The target was TrmO from Bacillota, a tRNA (N6-threonylcarbamoyladenosine(37)-N6)-methyltransferase, and the sequence used may represent one domain of it. The site lay across several β-strands and their adjoining loops, a surface mixing aliphatic, polar and charged side chains. The binder was a 121-residue nanobody (VHH).

Target sequence: MSQSLLLQPIGIVRTDFPDKFGIPHQGTIAASLPGTIILNPEYRKEGILRGLESYSHLWVIWCFSRSSGWSVTVRPPRLGGKKRLGVFATRSPNQPNSLGLTAVKISEVNEAGFTISILGADLADGTPLYDIKPYLPYCDSIPCALPGISAGPLPHLCVRIPETLQELIPADKRSVLISILQLDPRPAYQHDPYGIYHMEYAGMDLSFQVHDTFWK

Starting nanobody: EVQLVESGGGLVQAGGSLRLSCAASGFTVSSEVVDWYRQAPGKQRVVVASILREDTINYSNSVKGRFTISRDNAKNTVYLQMNSLKPEDTAVYYCAAILRNRSRPRTDTYWGQGTQVTVSS

Modelled complex:
């Protein structure tokens, strides 16, 4: 059962990095790196970007331009070359199809010019793009996900707040409360899986339980 | 400050060739996206060729294989070599540049005045 998909580039990204050396990939600088998506001529049709300005972020599907083959395992630079990982446990260009996936912030949609100005484009200038899609936080955001072997310390709980209770929490206090709960506010010596724990925050009394996937 | 001046248009018989030139000032053609558009009588302006980067060139299907976009960085000029011309290629041809603003993440598009190409049958 083999079926090939022929992908056609939809455009390129223009950045300030002529190749991938020296591109910051982490931290505040990486999130602010400017770029411009420029559509190929055949896609410069009136209306093709209509509605995109209502989104703040989009996914960019792109290709590593220098990939010439693939490997079963690779040695990620983050591990100092000491340990091999399966290629699918990495974001290596040495995967079978050499596709990249990057979330970027939209700065401006130029419908008449068929360009999208973006931030967070940690890509080499001229990188071919194969698709773009709106970023949908309710589907795409997984704040409790484990980053795997590339992680630092990770004792975060996944926090769920029932929708009816979310409305009772002032909007400016929700993110801080979630952060507090993610760090597990229970006493260290008493972790009862059926227990109800209490805390005060910002003038509110909270009750919560801790399970594999729940609190409160 | 940014100017684009097209030249090289004219009357030619079907099957003939023309070379259009777009002389640029106020920016460097090697670092920016430069396009050729055309507008036939009563029609909308459409892109026919784009040089998006040194090694990234795209053509519309209607001209692929017949037209070639190129640039001469020393003269700061972009060319459109048009071969095997057909009457349906009759149009005003415009050069356009898409300039990126490094101070704000936005783009601006600049247009030349256009040059008439007429292909007689």
């Amino acid at each position: 059962m083999s079926q090939s998909l022929l992908l056609q580039p939809i455009g390129i990204v223009r950045t300030d990095f002529p190749d991938k050396f020296g591109i910051p990939h982490q931290g505040t600088i990486a999130a602010s790196l400017p770029g411009t998506i420029i559509l190929n001529p055949e896609y410069r049709k009136e209306g093709i970007l209509r509605g995109l300005e209502s989104y703040s972020h989009l996914w960019v599907i792109w290709c590593f331009s220098r990939s010439s083959g693939w490997s079963v395992t690779v040695r990620p630079p983050r591990l100092g070359g000491k340990k091999r990982l399966g290629v699918f446990a990495t974001r290596s260009p040495n995967q079978p199809n050499s596709l990249g996936l990057t979330a970027v912030k939209i700065s401006e949609v130029n419908e008449a010019g068929f360009t999208i100005s973006i931030l967070g484009a940690d890509l080499a200038d001229g990188t071919p793009l194969y698709d773009i899609k709106p970023y949908l936080p309710y589907c795409d955001s997984i704040p409790c996900a484990l980053p795997g072997i590339s992680a630092g310390p990770l004792p975060h709980l996944c926090v769920r707040i029932p929708e009816t209770l979310q409305e009772l929490i002032p909007a400016d206090k929700r993110s801080v409360l979630i952060s507090i709960l993610q760090l597990d506010p229970r006493p260290a010596y008493q972790h009862d899986p059926y227990g109800i724990y209490h805390m005060e925050y910002a003038g509110m009394d909270l009750s919560f339980q801790v399970h594999d996937t729940f609190w409160k | 400050e940014v100017q684009l001046v097209e030249s090289g248009g004219g009357l030619v018989q079907a099957g003939g060739s023309l070379r259009l030139s777009c002389a640029a000032s106020g920016f460097t053609v090697s670092s920016e996206v430069v396009d050729w558009y055309r507008q036939a009588p009563g029609k909308q302006r459409v892109v026919v060729a784009s040089i998006l980067r040194e090694d990234t060139i795209n053509y519309s299907n209607s001209v692929k294989g017949r037209f070639t976009i190129s640039r001469d960085n020393a003269k700061n000029t972009v060319y459109l070599q048009m071969n095997s011309l057909k009457p349906e290629d009759t149009a005003v041809y415009y050069c356009a540049a898409i300039l990126r603003n490094r101070s704000r993440p936005r783009t601006d598009t600049y247009w030349g005045q256009g040059t008439q190409v007429t292909v007689s049958s």

Residues are numbered sequentially along each chain, without an antibody numbering scheme. All structures and changes in binding were computed, and none was measured. In the starting model, CDR1 met target R14, I38 and R44, CDR2 reached from target P41 past I12 to D125, and CDR3 lay around target T36 and T115. Each candidate was made from, and compared with, the best design so far, called the working design.

## Candidate 1: P105G

Introduced into the starting binder, P105G was a predicted setback for binding. The CDR3 proline had packed against target S107 and L119, with a backbone hydrogen bond to S107. The glycine variant could not be placed reliably on the target, so the cause remained uncertain, and the starting design was retained.

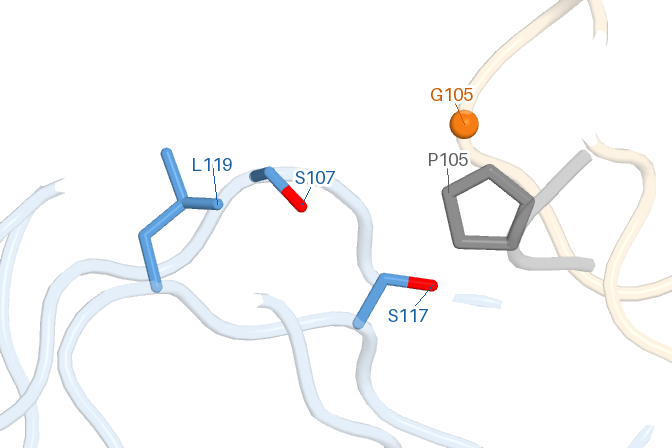
P105G near target S107, S117 and L119, with the old side chain in gray, the new in orange and target residues in blue. Here and below, any dashes link polar atoms that lie close in one sampled model; the discussion ignores those that don't recur across predictions.

## Candidate 2: R100E

Computed binding strength for the R100E variant seemed lower than for the working design. In CDR3, R100 had rested against target R14 and T36, bringing like charges together. Reversing the charge might have relieved that repulsion, but the variant yielded no trustworthy pose. Glutamate was possibly unwelcome so near the target's acidic D16 and D125.

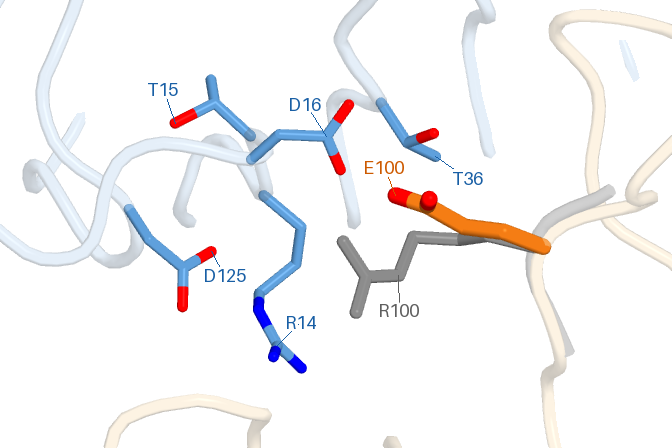
R100E laid onto the earlier design's pose, with target R14, T15, D16, T36 and D125.

## Candidate 3: T56N

Against the target, T56N made for a far better predicted binder and became the working design. The CDR2 threonine had only grazed target I12, whereas asparagine hydrogen-bonded to the backbone of target G126. Its amide reaches farther than a threonine hydroxyl, which probably made the bond possible.

The wider interface also shifted and may have contributed. Binder E32 gained a salt bridge with target R14, and binder Y37 replaced S50 as a hydrogen-bond partner of target R44. Binder L52 exchanged its backbone bond to target R14 for packing, while binder R53 stopped packing against target D125.

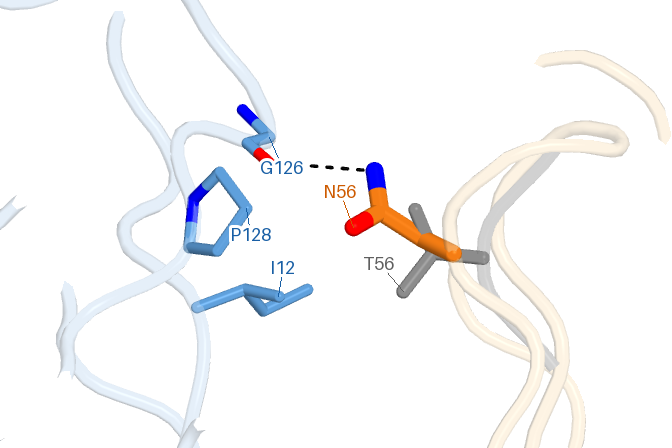
T56N beside target I12, G126 and P128.

## Candidate 4: P105G

Introduced into the binder that now carried N56, P105G was a neutral change for predicted binding and was not kept. Here the proline's backbone had bonded to target S117, which glycine scarcely reached, and the close approach of binder R100 to target R14 also disappeared. These effects may have offset each other. The contrast with candidate 1 showed that an edit's cost could depend on its background.

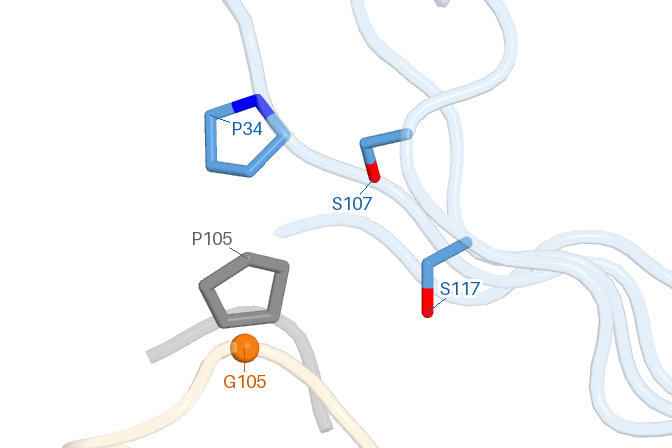
P105G with target P34, S107 and S117.

## Candidate 5: N56Y

Modelled binding for the N56Y variant appeared weaker than for the working design. Tyrosine packed against target I12 and N40 and hydrogen-bonded to the latter, but gave up the bond to target G126. Elsewhere, target E42 gained a salt bridge with binder K64 and lost a backbone bond from binder N61, while binder T107 bonded to target T115. The new contacts apparently did not repay those lost.

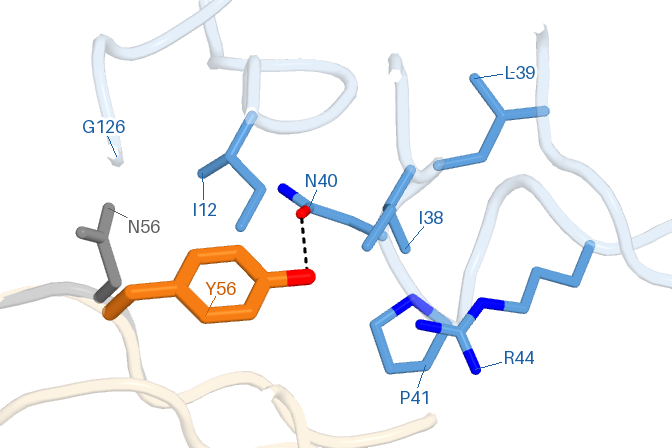
N56Y among target residues including I12, N40, P41 and G126.

## Candidate 6: L52W

L52W made for a far worse binder in the prediction. The CDR2 leucine had sat against target I12 and R14, and tryptophan extended that packing to D125 and G126. However, binder R53 and N56 lost their hydrogen bonds to the backbone of that loop, suggesting that the bulky indole displaced its neighbours. Binder N61 also lost its backbone bond to target E42, and new CDR3 contacts with target T15 and T115 did not compensate.

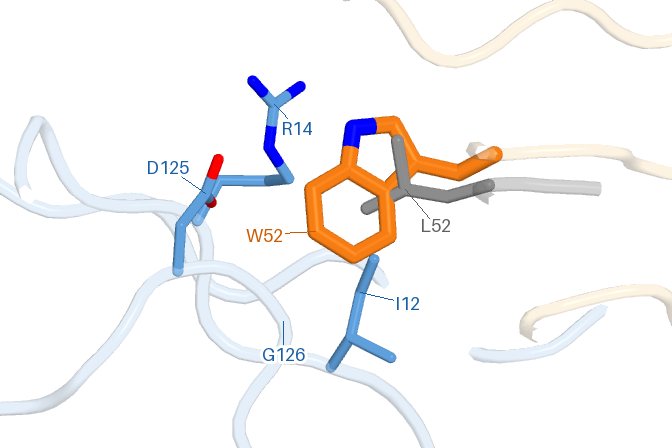
L52W with target I12, R14, D125 and G126.

## Candidate 7: S31R+V33F

Introduced together, S31R+V33F were a large setback for computed binding. In CDR1, the S31 backbone had bonded to target R14, and V33 had leaned on target I38. No dependable pose emerged for the variant. Repulsion from target R14 and crowding by phenylalanine were both plausible, but neither edit was tested alone.

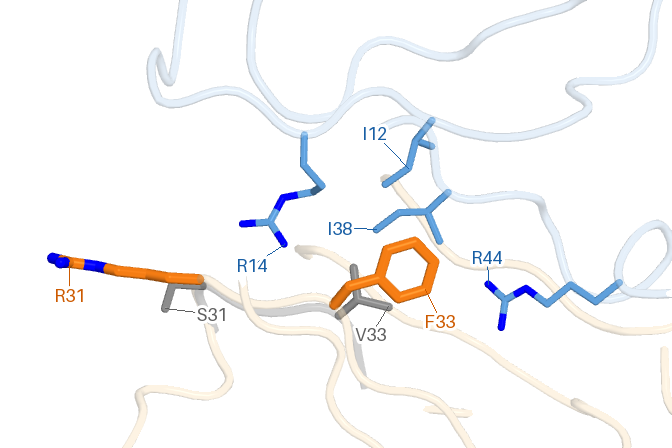
S31R+V33F near target I12, R14, I38 and R44.

## Candidate 8: R53P

Predicted binding strength for the R53P variant fell far below that of the working design. The CDR2 arginine had held target D125 through a salt bridge and a hydrogen bond to its backbone. Proline can supply neither and may also have distorted the loop, although the modelled complex was too uncertain to show this.

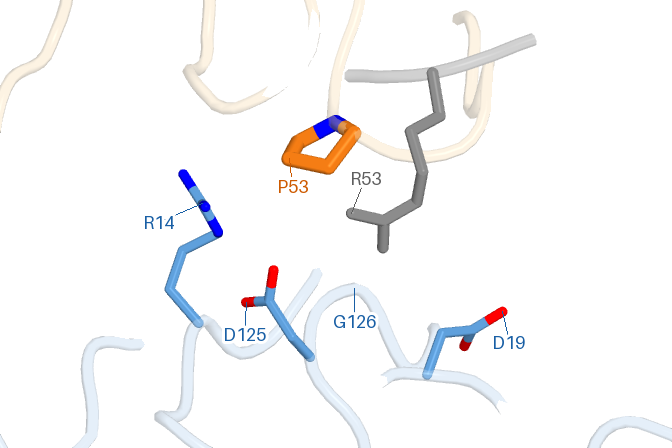
R53P laid onto the earlier design's pose, with target R14, D19, D125 and G126.

## Candidate 9: I98L+R100Y

Against the target, I98L+R100Y made for a better modelled binder, and both edits were carried forward. Binder I98 had packed against target I38, whereas leucine only brushed R14, I38 and R44. Binder R100 had bonded to the target T15 backbone and formed a salt bridge with D16, at the price of lying beside the positive R14. Tyrosine instead covered target R14, T15 and T36 and bonded to the R14 backbone.

An uncharged ring suits an arginine neighbour, but the gain could not be assigned to either edit. Other CDR3 contacts changed too: R102 approached the like charge of target R14, the P105 backbone bonded to target T36, and T107 shifted its packing from target T36 to I38.

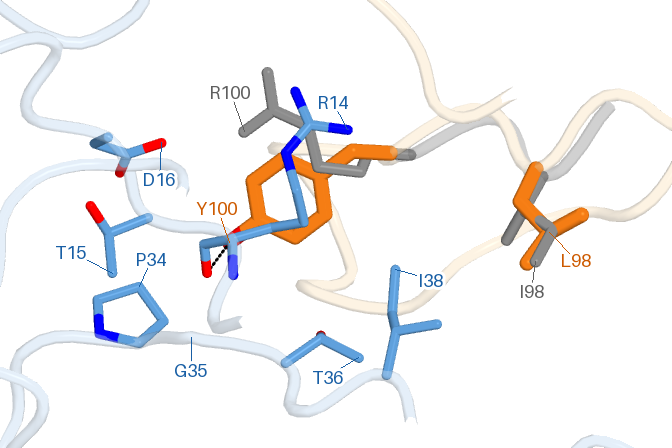
I98L+R100Y with target residues including R14, T15, D16, T36 and I38.

## Candidate 10: T107I

Introduced into this binder, T107I was a predicted improvement for binding and entered the working design. The CDR3 threonine had packed against target I38, while isoleucine spanned T36, I38 and T115. Isoleucine keeps the β-branch but replaces the hydroxyl with a larger nonpolar group, which probably fitted the methyl-rich surface of these strands better. The gain came despite the loss of binder P105's backbone bond to target T36.

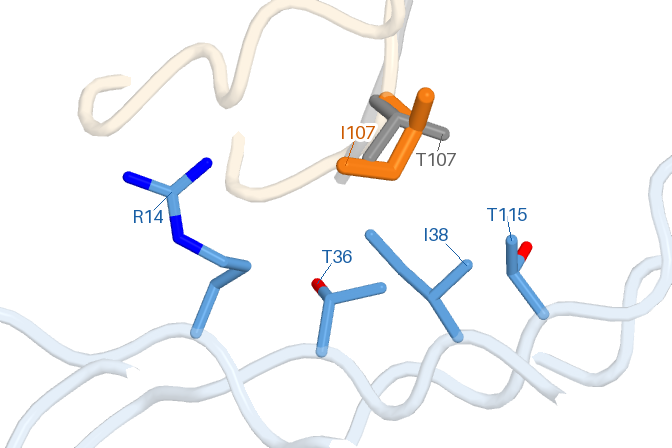
T107I beside target R14, T36, I38 and T115.

## Candidate 11: S103R

Computed binding strength for the S103R variant seemed level with the working design, which kept its serine. That CDR3 residue had hardly reached target D172. Arginine packed against the aspartate without forming a salt bridge, and binder P105 regained its backbone bond to target T36. Such contact by a long, flexible side chain was apparently worth little.

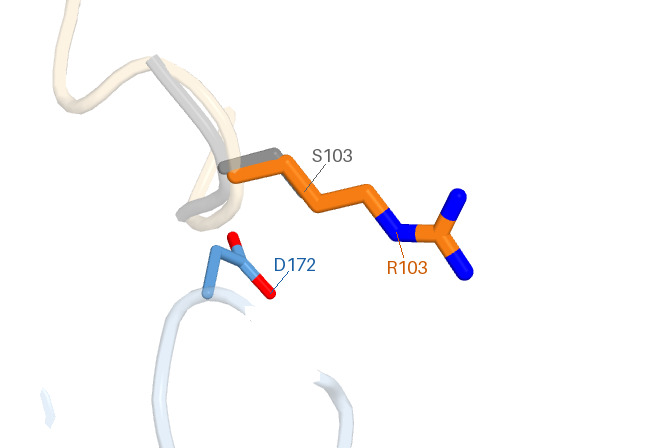
S103R next to target D172.

## Candidate 12: Y59V+Y100E

Y59V+Y100E made for a far worse predicted binder, whose position on the target was left unresolved. Binder Y59 had only skimmed target P41 and E42, whereas Y100 had engaged target R14, T15 and T36. Harm from glutamate at position 100 would agree with candidate 2, but a contribution from Y59V could not be excluded.

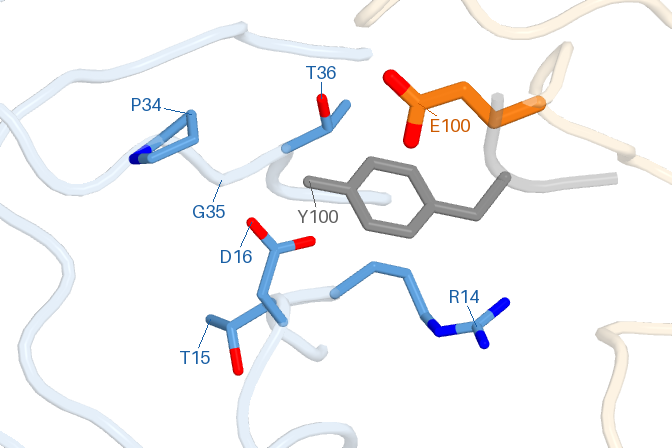
Y100E laid onto the earlier design's pose, with target residues including R14, T15, D16 and T36.

## Candidate 13: Y59K+P105M

Introduced as a pair, Y59K+P105M were a large setback for modelled binding. Lysine, like tyrosine, remained at the fringe of target P41 and E42. Methionine preserved the proline's packing against target P34 and its backbone bond to S117, and added one to T36. The contacts did not explain the loss, and neither edit could be singled out.

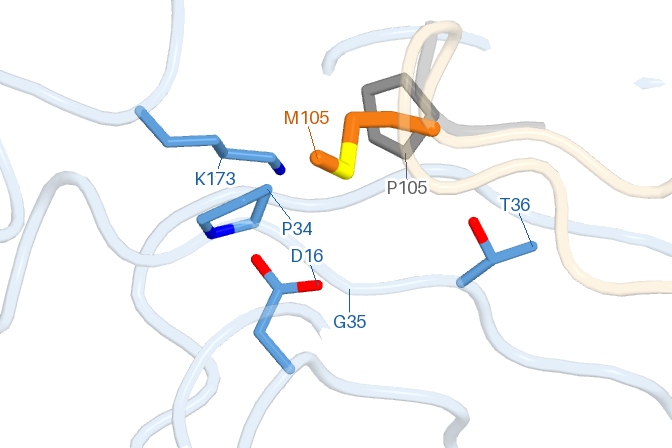
P105M with target D16, P34, G35, T36 and K173.

## Candidate 14: Y100F+P105G

Expected binding strength for the Y100F+P105G variant was about that of the working design, and the pair was not adopted. Phenylalanine lost the hydrogen bond to the target R14 backbone but kept the ring's packing and extended it to target G35. Glycine gave up packing against target P34 while its backbone bonded to T36 and S117. Such main-chain bonds need no particular side chain, which may explain the tolerance here.

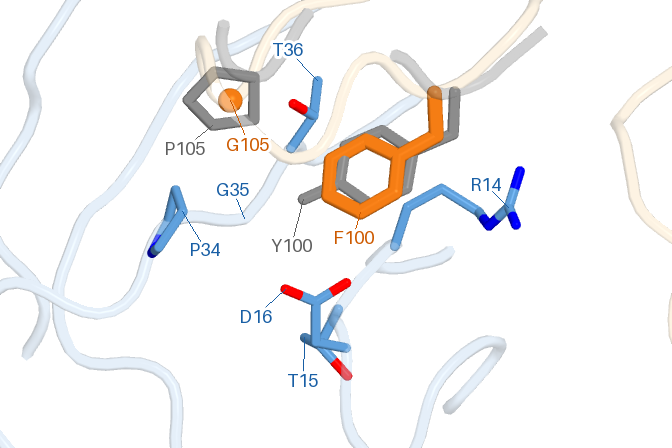
Y100F+P105G near target R14, T15, D16, P34, G35 and T36.

## Candidate 15: R53Y

Against the target, R53Y made for an essentially unchanged binder in the model, so arginine stayed. Tyrosine forfeited the salt bridge but hydrogen-bonded to target D125 and lay against D125 and G126. Read alongside R53P, this suggested that the position needed to engage the loop but did not require a positive charge.

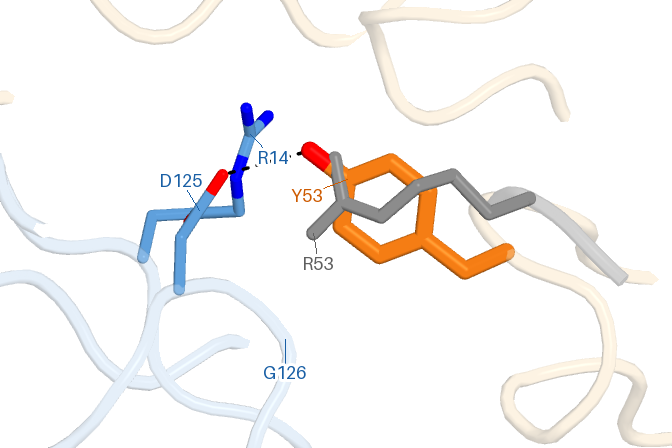
R53Y beside target R14, D125 and G126.

## Candidate 16: N56F

Introduced into the working design, N56F was a computed setback for binding. Asparagine had packed against target I12 and bonded to the G126 backbone. Phenylalanine contacted target I12 and P128 but could not make that bond, and binder L52 lost its packing against target R14. Threonine, tyrosine and phenylalanine all lacked the G126 bond and all trailed asparagine, supporting the inference that it mattered.

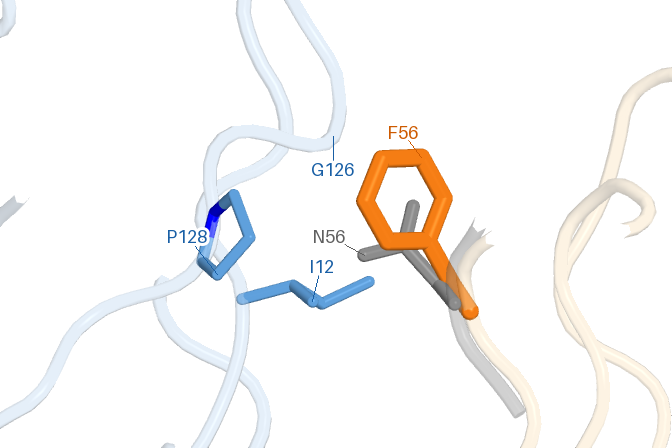
N56F with target I12, G126 and P128.

## Candidate 17: N58T

Predicted binding strength for the N58T variant seemed lower than for the working design. Threonine maintained this CDR2 position's packing against target N40 and P41 but lost the hydrogen bond to N40, probably for lack of reach. The backbone bond from binder N61 to target E42 disappeared as well.

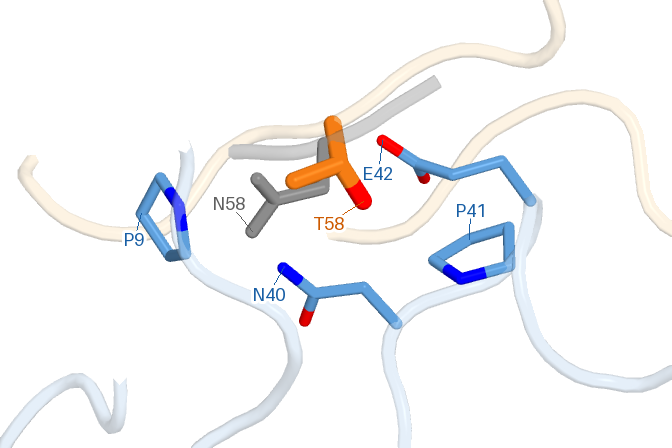
N58T near target P9, N40, P41 and E42.

## Candidate 18: Y100F

On its own, Y100F made for a binder of about the same predicted strength, and tyrosine was retained. As in candidate 14, phenylalanine covered target R14, T15, G35 and T36 without bonding to the R14 backbone. The ring therefore appeared to matter more than its hydroxyl.

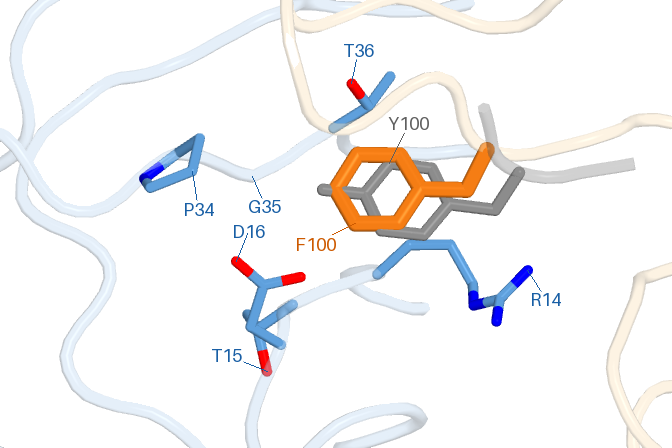
Y100F with target R14, T15, D16, P34, G35 and T36.

## The final design and the preferences of the site

The best design overall was candidate 10, which carried T56N+I98L+R100Y+T107I. It was predicted to bind far better than the start, and its interface was modelled with confidence.

Final nanobody: EVQLVESGGGLVQAGGSLRLSCAASGFTVSSEVVDWYRQAPGKQRVVVASILREDNINYSNSVKGRFTISRDNAKNTVYLQMNSLKPEDTAVYYCAALLYNRSRPRIDTYWGQGTQVTVSS

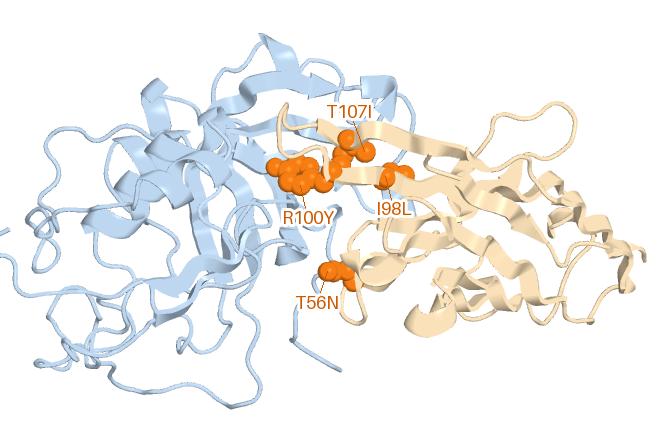
The whole final complex, with the target in pale blue, the binder in pale orange and side chains that differ from the start as orange spheres.

In CDR2, the predictions favored well-placed hydrogen bonds over added bulk. They preferred asparagine at position 56, facing the target G126 backbone, and at 58, facing target N40. Leucine suited position 52 against target I12 and R14, and either arginine or tyrosine served at 53 against target D125. In CDR3, they favored an aromatic ring at 100 over target R14, T15 and T36, tested only alongside L98, and isoleucine at 107 over target T36, I38 and T115. Binder E32, D35, R102 and R106 added salt bridges around these positions, although their importance went untested.

The predictions argued against aromatic residues or threonine at binder position 56, threonine at 58, tryptophan at 52, proline at 53 and glutamate at 100. They also disfavored S31R+V33F and both pairs that replaced Y59, without isolating the responsible edits. Position 103 tolerated arginine, and 105 tolerated glycine only in the later backgrounds. Overall, the modelled site favored a binder that met its loops with compact polar side chains, laid an uncharged ring beside target R14 and covered its strands with aliphatic packing.